The target is an FHA domain-containing protein from a Gammaproteobacteria bacterium.

Target sequence: MAKLILTHDGVNLRDYPLDKDRVSLGRKPENEIQLDDAAVSSTHVVFDRVESSYLEDHYDYYIEDMNSTNGTMVNAIGVDRQLLKHGDVVQVGKHKFLFDSGTGELAETAIYLPDND

Starting nanobody binder, numbered sequentially along the chain: EVQLVESGGGLVRAGGSLRLSCAASLRTSGLRIIAMGWFRQDPGKEREFVAAIFWSDGGASYPDSVKGRFTISKDNARNAVYLQMNNLKPEDTAVYYCAVFAQNPRTSDIDIYWGQGTQVTVSS

Folding the sequences together gives this model.
């Protein structure tokens, strides 16, 4: 099961499963992922899952910025709509999320510092 | 400033229980709590996440190592969190640190503020 892992200063705080065809993230409480943060738009981004054309019962995951005020970054690059890959770092405001596709090797308890190689 | 007051640590036999408490003082800081939680560390080891609870929705998160045994709760009015630790094991022995993830509303920066730590020792 794919998920987003909220991180801060290399500390993984919370998992958000991407278990619906569309998961929204934004400031308002009607979003599946709510960030109570003035720098985050009411509905800031959505995550769409689309059944893979190559593997039965597998999904591709897309991130789409919903014309947010401050934009959305993937691996420090601004995006409009993009296929997510395992290990991608999504940033909305000052919040960072690690995308775990569920098919890769990530330790859930590991401290990860994506900005410092 | 930000001050964290932890309590509730101690010595307990394996299978026992402890309840940790942490209260945050954010008086004139202007900071807004995003989440509070607990981390633990043995000497010579990396800091380990134990539990967090989010202020906005009360959602709680735990690693598999403590899931089902530990429960975090909060008191919004007191800016406090509590960690109920049940069925304690010797590997739960560590210094437990309270943490506050707080946001400066002017800059949107999120910073972690740490308590002094409280020792939990689980004897076999």
């Amino acid at each position: 099961m794919a998920k987003l892992i909220l991180t801060h200063d290399g500390v993984n705080l919370r998992d958000y499963p991407l278990d619906k065809d569309r998961v929204s993230l934004g400031r308002k409480p009607e979003n599946e992922i709510q960030l109570d943060d003035a720098a985050v738009s009411s509905t800031h981004v959505v995550f769409d899952r689309v059944e893979s054309s190559y593997l039965e019962d597998h999904y591709d995951y897309y991130i789409e910025d919903m014309n947010s005020t401050n934009g959305t970054m993937v691996n420090a690059i601004g995006v409009d709509r993009q296929l997510l890959k395992h290990g991608d770092v999504v940033q909305v405001g000052k919040h960072k999320f690690l995308f775990d596709s569920g098919t890769g090797e990530l330790a859930e308890t590991a401290i990860y510092l994506p900005d410092n190689d | 400033e930000v001050q964290l007051v932890e309590s509730g640590g101690g010595l307990v036999r394996a299978g026992g229980s402890l309840r940790l408490s942490c209260a945050a003082s954010l008086r004139t800081s202007g900071l807004r709590i995003i989440a509070m939680g607990w981390f633990r560390q043995d000497p010579g080891k990396e800091r380990e996440f134990v539990a967090a609870i989010f202020w906005s929705d009360g959602g709680a998160s735990y690693p598999d190592s403590v899931k089902g045994r530990f429960t975090i709760s909060k008191d919004n009015a007191r800016n406090a969190v509590y960690l109920q630790m049940n069925n304690l094991k010797p590997e739960d022995t560590a210094v437990y640190y309270c943490a506050v993830f707080a946001q400066n509303p002017r800059t949107s920066d999120i910073d972690i503020y740490w308590g002094q730590g409280t020792q939990v020792t689980v004897s076999s």

All structures and binding outcomes described here come from computation rather than experiment.

## Variant 1

With alanine in place of Phe54, arginine in place of Ser61 and threonine in place of Ile112, the binder ranks worse. Originally, Phe54 lies against target Leu6, Leu13 and Arg14, Ser61 hydrogen-bonds to the target's Leu13 backbone, and Ile112 meets target His8. The variant has no reliable pose, and no single mutation can be blamed.

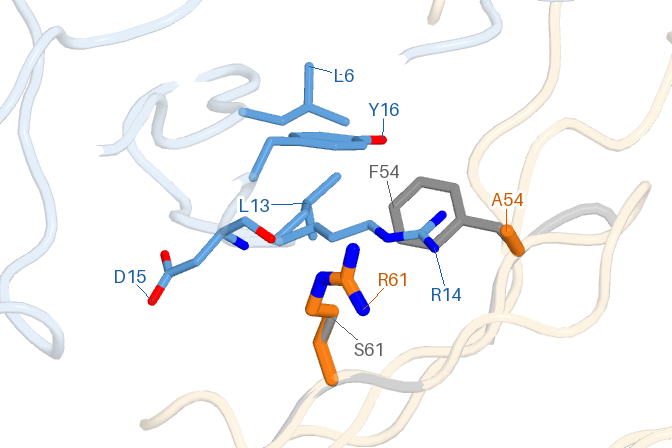
Arg61 and Ala54 overlaid on the parent pose near target Leu6, Leu13 and Arg14 (old side chains gray, new orange, target blue). The close-ups each come from a single predicted structure, whose polar contacts are dashed; the text goes by what most predictions agree on, which may be fewer bonds.

## Variant 2

Tyrosine in place of Ile110 reduces predicted binding. The isoleucine nestles among target His8, Lys94 and His95, its backbone hydrogen-bonded to His8. A bulky ring may not fit there, although the variant cannot be placed with confidence.

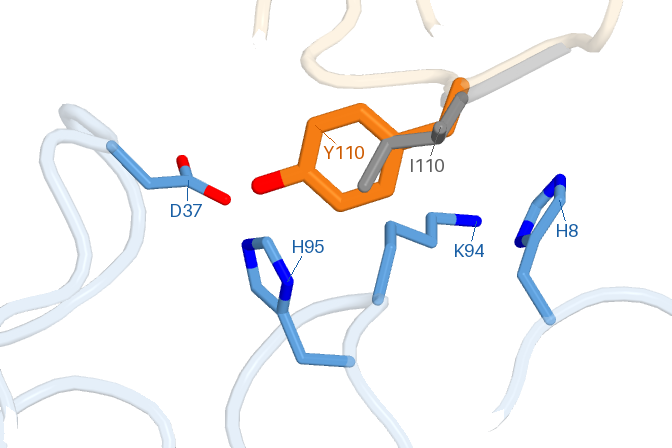
Tyr110 overlaid on the parent pose near target His8, Lys94 and His95.

## Variant 3

Combining isoleucine in place of Ser56 with isoleucine in place of Phe101 improves predicted binding, and this variant becomes the parent sequence. Ser56 has no lasting contact, whereas Ile56 reaches target Gln34 and Asp36. Position 101 keeps target Leu13 but loses His8 in this model. The added packing plausibly helps, but this comparison does not separate the mutations.

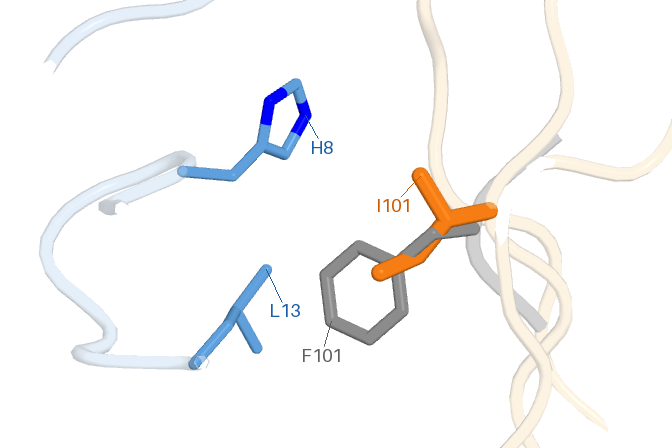
Isoleucine in place of Phe101, beside target His8 and Leu13.

## Variant 4

The predicted effect of alanine in place of Asp109 is negative. Aspartate forms a salt bridge with target Lys94, which alanine only grazes, suggesting that the charge pairing matters.

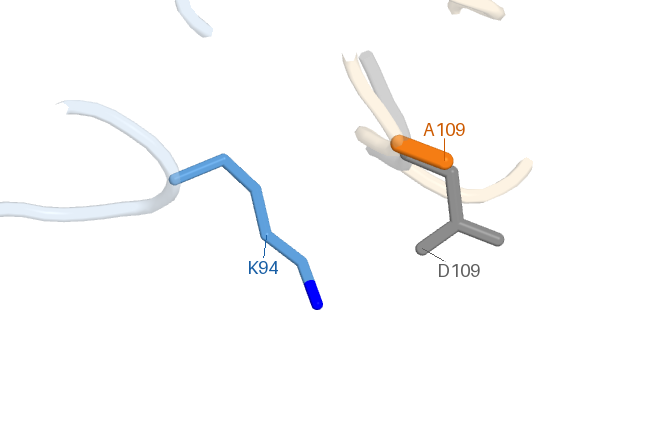
Alanine in place of Asp109, beside target Lys94.

## Variant 5

Leucine in place of Ile34, valine in place of Phe54 and glutamine in place of Ser108 leave predicted binding essentially unchanged, so none is adopted. Position 34 still only brushes target Asp36 and His95. Val54 keeps target Arg14 but loses Leu6 and Leu13, while position 108 shifts from target Lys94 to Ala39. Opposing effects may cancel.

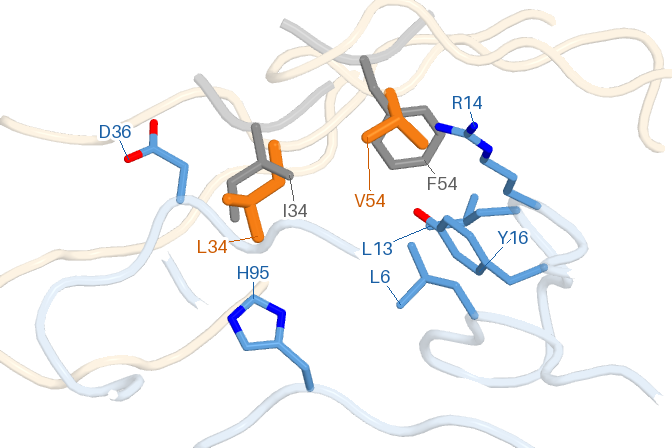
The Val54 and Leu34 mutations, with target Leu6, Leu13, Arg14 and His95.

## Variant 6

Alone, valine in place of Phe54 ranks better and joins the parent sequence. Its packing again narrows to target Arg14, so the contacts do not explain the gain. The other two mutations of variant 5 apparently offset this benefit between them.

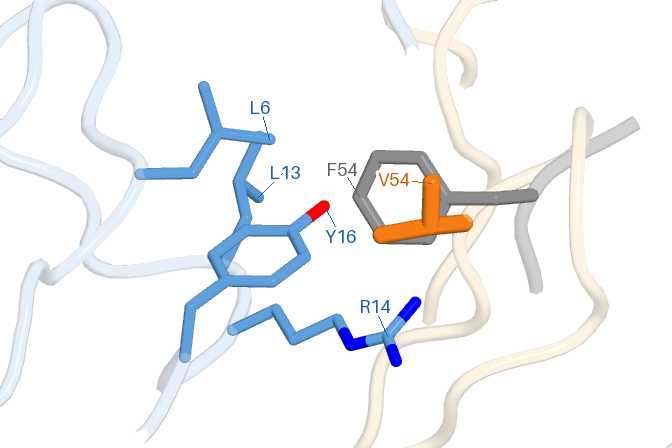
Valine in place of Phe54, near target Leu6, Leu13 and Arg14.

## Variant 7

Predicted binding is greatly reduced by valine in place of Ile56 together with asparagine in place of Asp57. In the parent sequence, Ile56 rests on target Gln34 and Asp36, and Asp57 forms a salt bridge with target Arg14. No dependable pose emerges; the shorter side chain, the missing charge or both could be responsible.

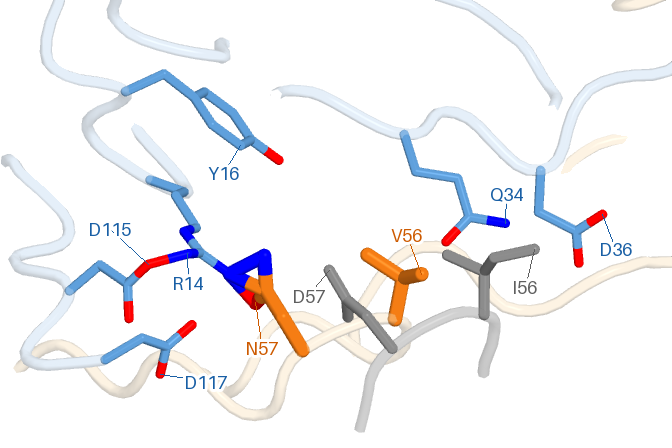
The Val56 and Asn57 mutations, with target Arg14, Gln34 and Asp36.

## Variant 8

Restoring serine in place of Ile56 has a strongly negative predicted effect, and the pose becomes uncertain. This reversion isolates position 56, suggesting that packing against target Gln34 and Asp36 needs more than a small polar side chain offers.

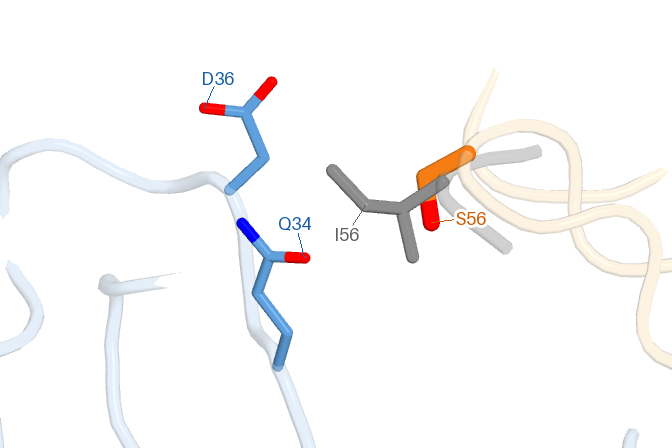
Serine in place of Ile56, near target Gln34 and Asp36.

## Variant 9

Tryptophan in place of Val54 ranks far worse. Valine sits against target Arg14, while the tryptophan variant finds no convincing pose. Since valine also outranks phenylalanine, space here is probably limited.

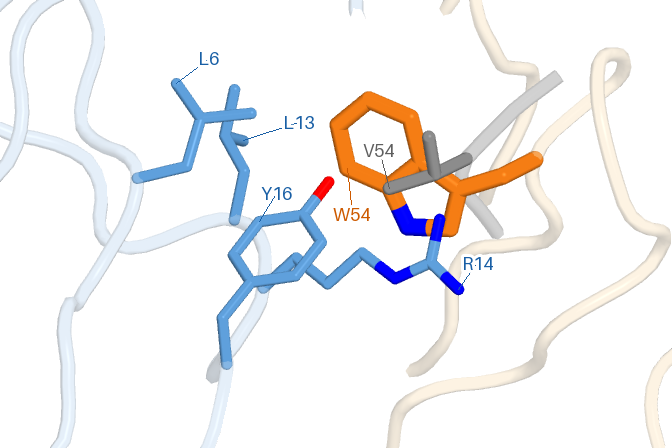
Tryptophan in place of Val54, near target Leu6, Leu13 and Arg14.

## Variant 10

Lysine in place of Gly59 and proline in place of Ser61 sharply reduce predicted binding, leaving the pose unresolved. Gly59 skims target Arg14, which could repel a lysine. Proline may disrupt Ser61's hydrogen bond to the target's Leu13 backbone, and either mutation could strain the binder's own backbone.

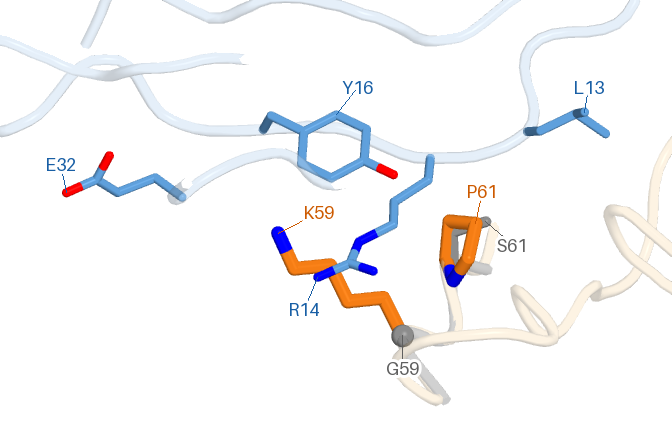
Pro61 and Lys59 overlaid on the parent pose near target Leu13 and Arg14.

## Variant 11

With glutamine in place of Ser61 and leucine in place of Asp109, the design ranks far worse and cannot be positioned reliably. Leucine cannot form the salt bridge to target Lys94, echoing variant 4. Glutamine may also be too long to replace serine beside the target's Leu13 backbone.

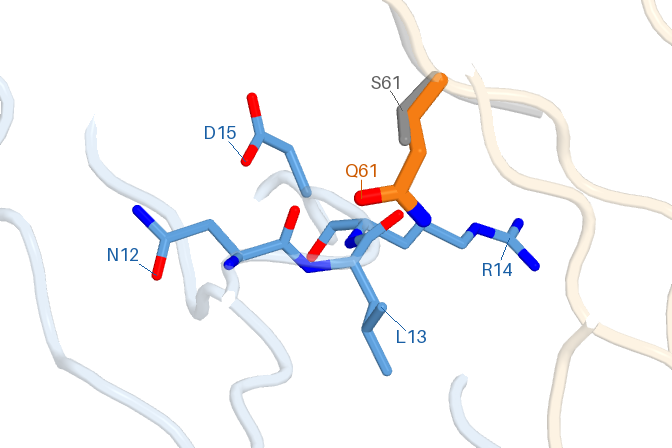
Gln61 overlaid on the parent pose near target Asn12 and Leu13.

## Variant 12

Restoring phenylalanine in place of Ile101 greatly improves predicted binding and is carried forward. In the parent sequence, Ile101 contacts target His8 and Leu13; the ring adds Val11, probably covering this strand surface more fully. Binder Ala35 and Val54 gain packing with target Leu13, and binder Phe49 with target Val11. The binder does lose Ser61's hydrogen bond to target Leu13 and Ile110's contact with target His95. Variant 3 therefore probably owes its gain to Ile56.

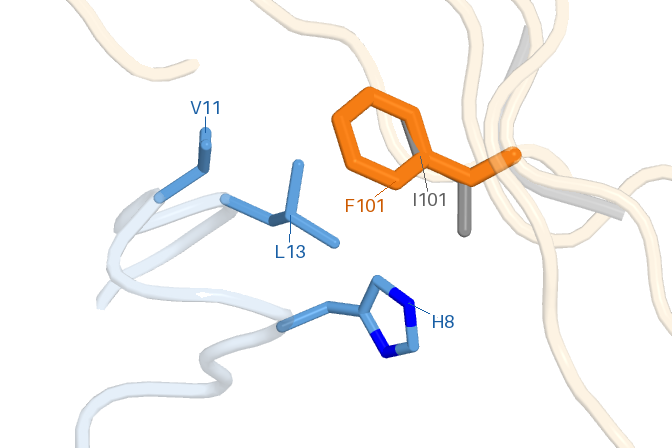
Phenylalanine in place of Ile101, beside target His8, Val11 and Leu13.

## Variant 13

For tyrosine in place of Asp111, the predicted effect is strongly negative. Aspartate scarcely reaches target His8 and tyrosine makes no persistent contact, so the cause may be indirect. Although binder Ser108 gains a hydrogen bond to target Asp37, Val54 loses target Leu13, and Asp57 loses its packing with target Arg14 and hydrogen bond to target Tyr16.

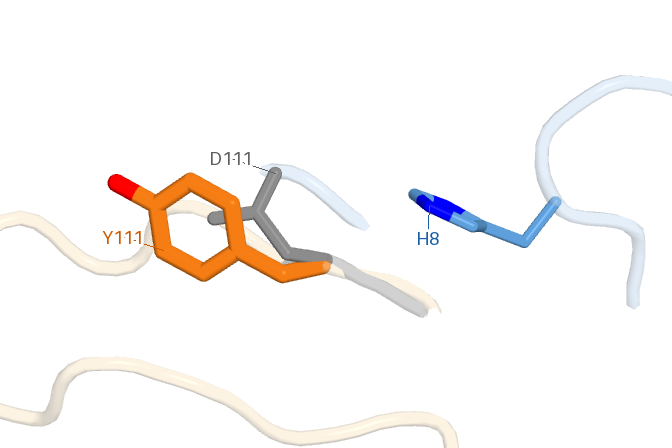
Tyrosine in place of Asp111, near target His8.

## Variant 14

Isoleucine in place of Pro105 ranks about the same and is not retained. Neither residue steadily engages the target, which fits a tolerant position.

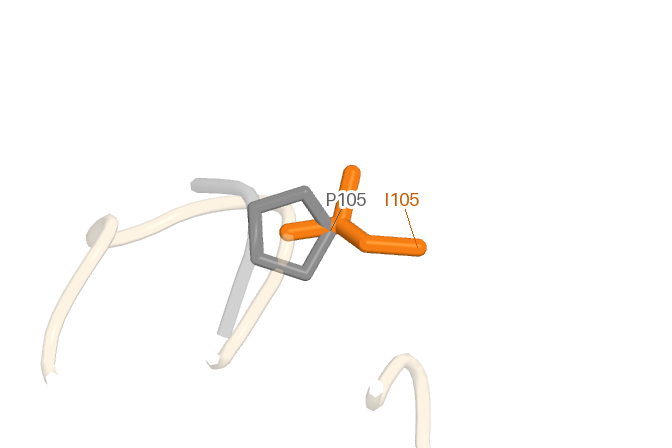
Isoleucine in place of Pro105, with the parent overlaid on the new pose.

## Variant 15

Predicted binding improves with tyrosine in place of Ile34, isoleucine in place of Pro105 and phenylalanine in place of Arg106, and all three enter the parent sequence. Ile34 merely grazes target His95, whereas Tyr34 hydrogen-bonds to it and packs against it and target Leu6 and Leu13. Positions 105 and 106 still lack steady contacts, so tyrosine is the likeliest contributor, though it is not tested alone.

Elsewhere, binder Phe49 gains a backbone hydrogen bond with target Ala110, Ser108 hydrogen-bonds to target Asp37, and Ile112 meets target Asp9. Binder Ile110 loses its packing with target Lys94.

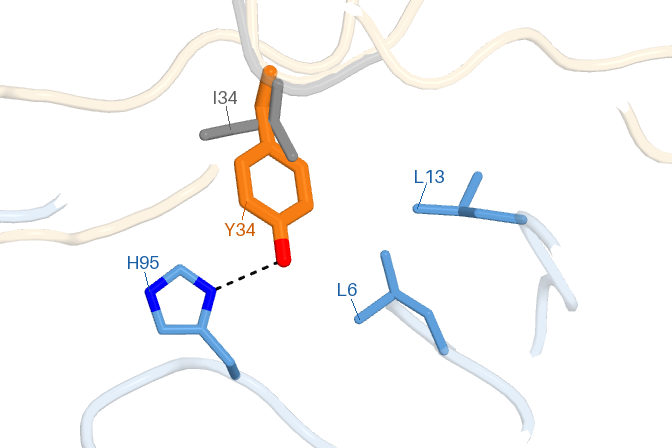
Tyrosine in place of Ile34 near target Leu6, Leu13 and His95, with the parent overlaid on the new pose.

## Variant 16

Arginine in place of Tyr34, histidine in place of Gln103 and leucine in place of Ile112 together rank far worse. Arg34 keeps target Leu6 and His95 but loses Leu13. His103 packs against target Asp37 instead of hydrogen-bonding to it, and bonds to the target's Asp36 backbone. Leu112 gives up target His8, Asp9 and Tyr112.

Binder Arg32 also loses its packing and backbone hydrogen bond with target Asp36, and binder Ala52 parts from target Leu13. The decline may reflect these combined losses.

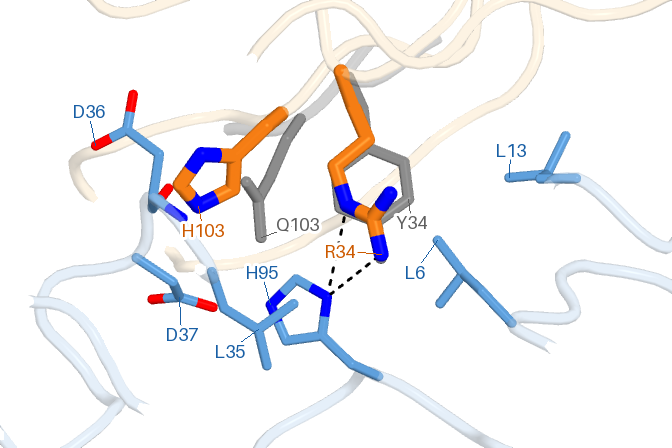
The Arg34 and His103 mutations, with target Leu13, Asp36, Asp37 and His95.

## Variant 17

Serine in place of Val54 greatly reduces predicted binding. Valine now contacts target Leu6, Leu13 and Arg14, whereas the serine variant has no trustworthy pose. A small polar side chain probably suits this largely hydrophobic patch poorly.

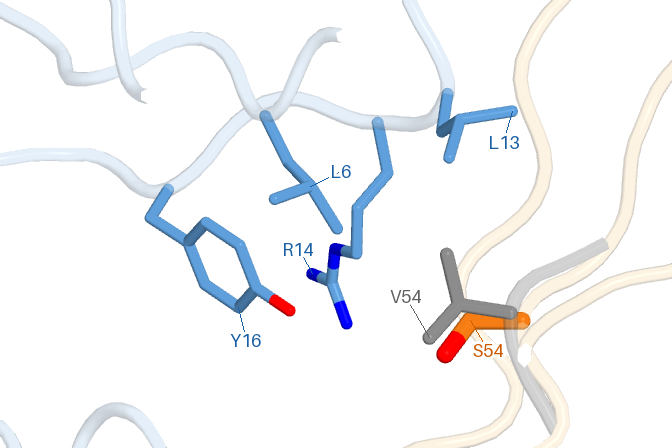
Ser54 overlaid on the parent pose near target Leu6, Leu13 and Arg14.

## Resulting design

Variant 15 is the best overall and ranks far better than the start, from which it differs by Tyr34, Val54, Ile56, Ile105 and Phe106.

Final sequence: EVQLVESGGGLVRAGGSLRLSCAASLRTSGLRIYAMGWFRQDPGKEREFVAAIVWIDGGASYPDSVKGRFTISKDNARNAVYLQMNNLKPEDTAVYYCAVFAQNIFTSDIDIYWGQGTQVTVSS

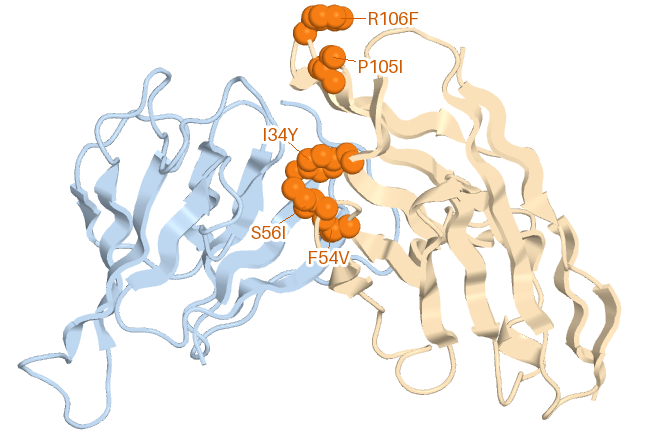
The final complex, with the target pale blue, the binder pale orange and mutated side chains as orange spheres.

The predictions favor covering target Leu6, His8, Val11 and Leu13 with well-fitted hydrophobic side chains: phenylalanine at binder position 101, compact valine at 54 and probably tyrosine at 34, which also hydrogen-bonds to target His95. Isoleucine is preferred at 56, against target Gln34 and Asp36, and at 110 and perhaps 112, against target His8.

Around this core, the confidently modelled interface pairs opposite charges: binder Arg32, Asp57 and Asp109 with target Asp36, Arg14 and Lys94, respectively. Only the last pairing is tested alone. Binder framework residues, including Phe39, Phe49 and Trp114, also engage target residues 109 to 112, though their contribution is untested.

The predictions disfavor very bulky or small polar residues at binder position 54, serine at 56, loss of charge at 109, and tyrosine at 110 or 111. They also lean toward keeping Ser61, although its replacements appear only alongside other mutations.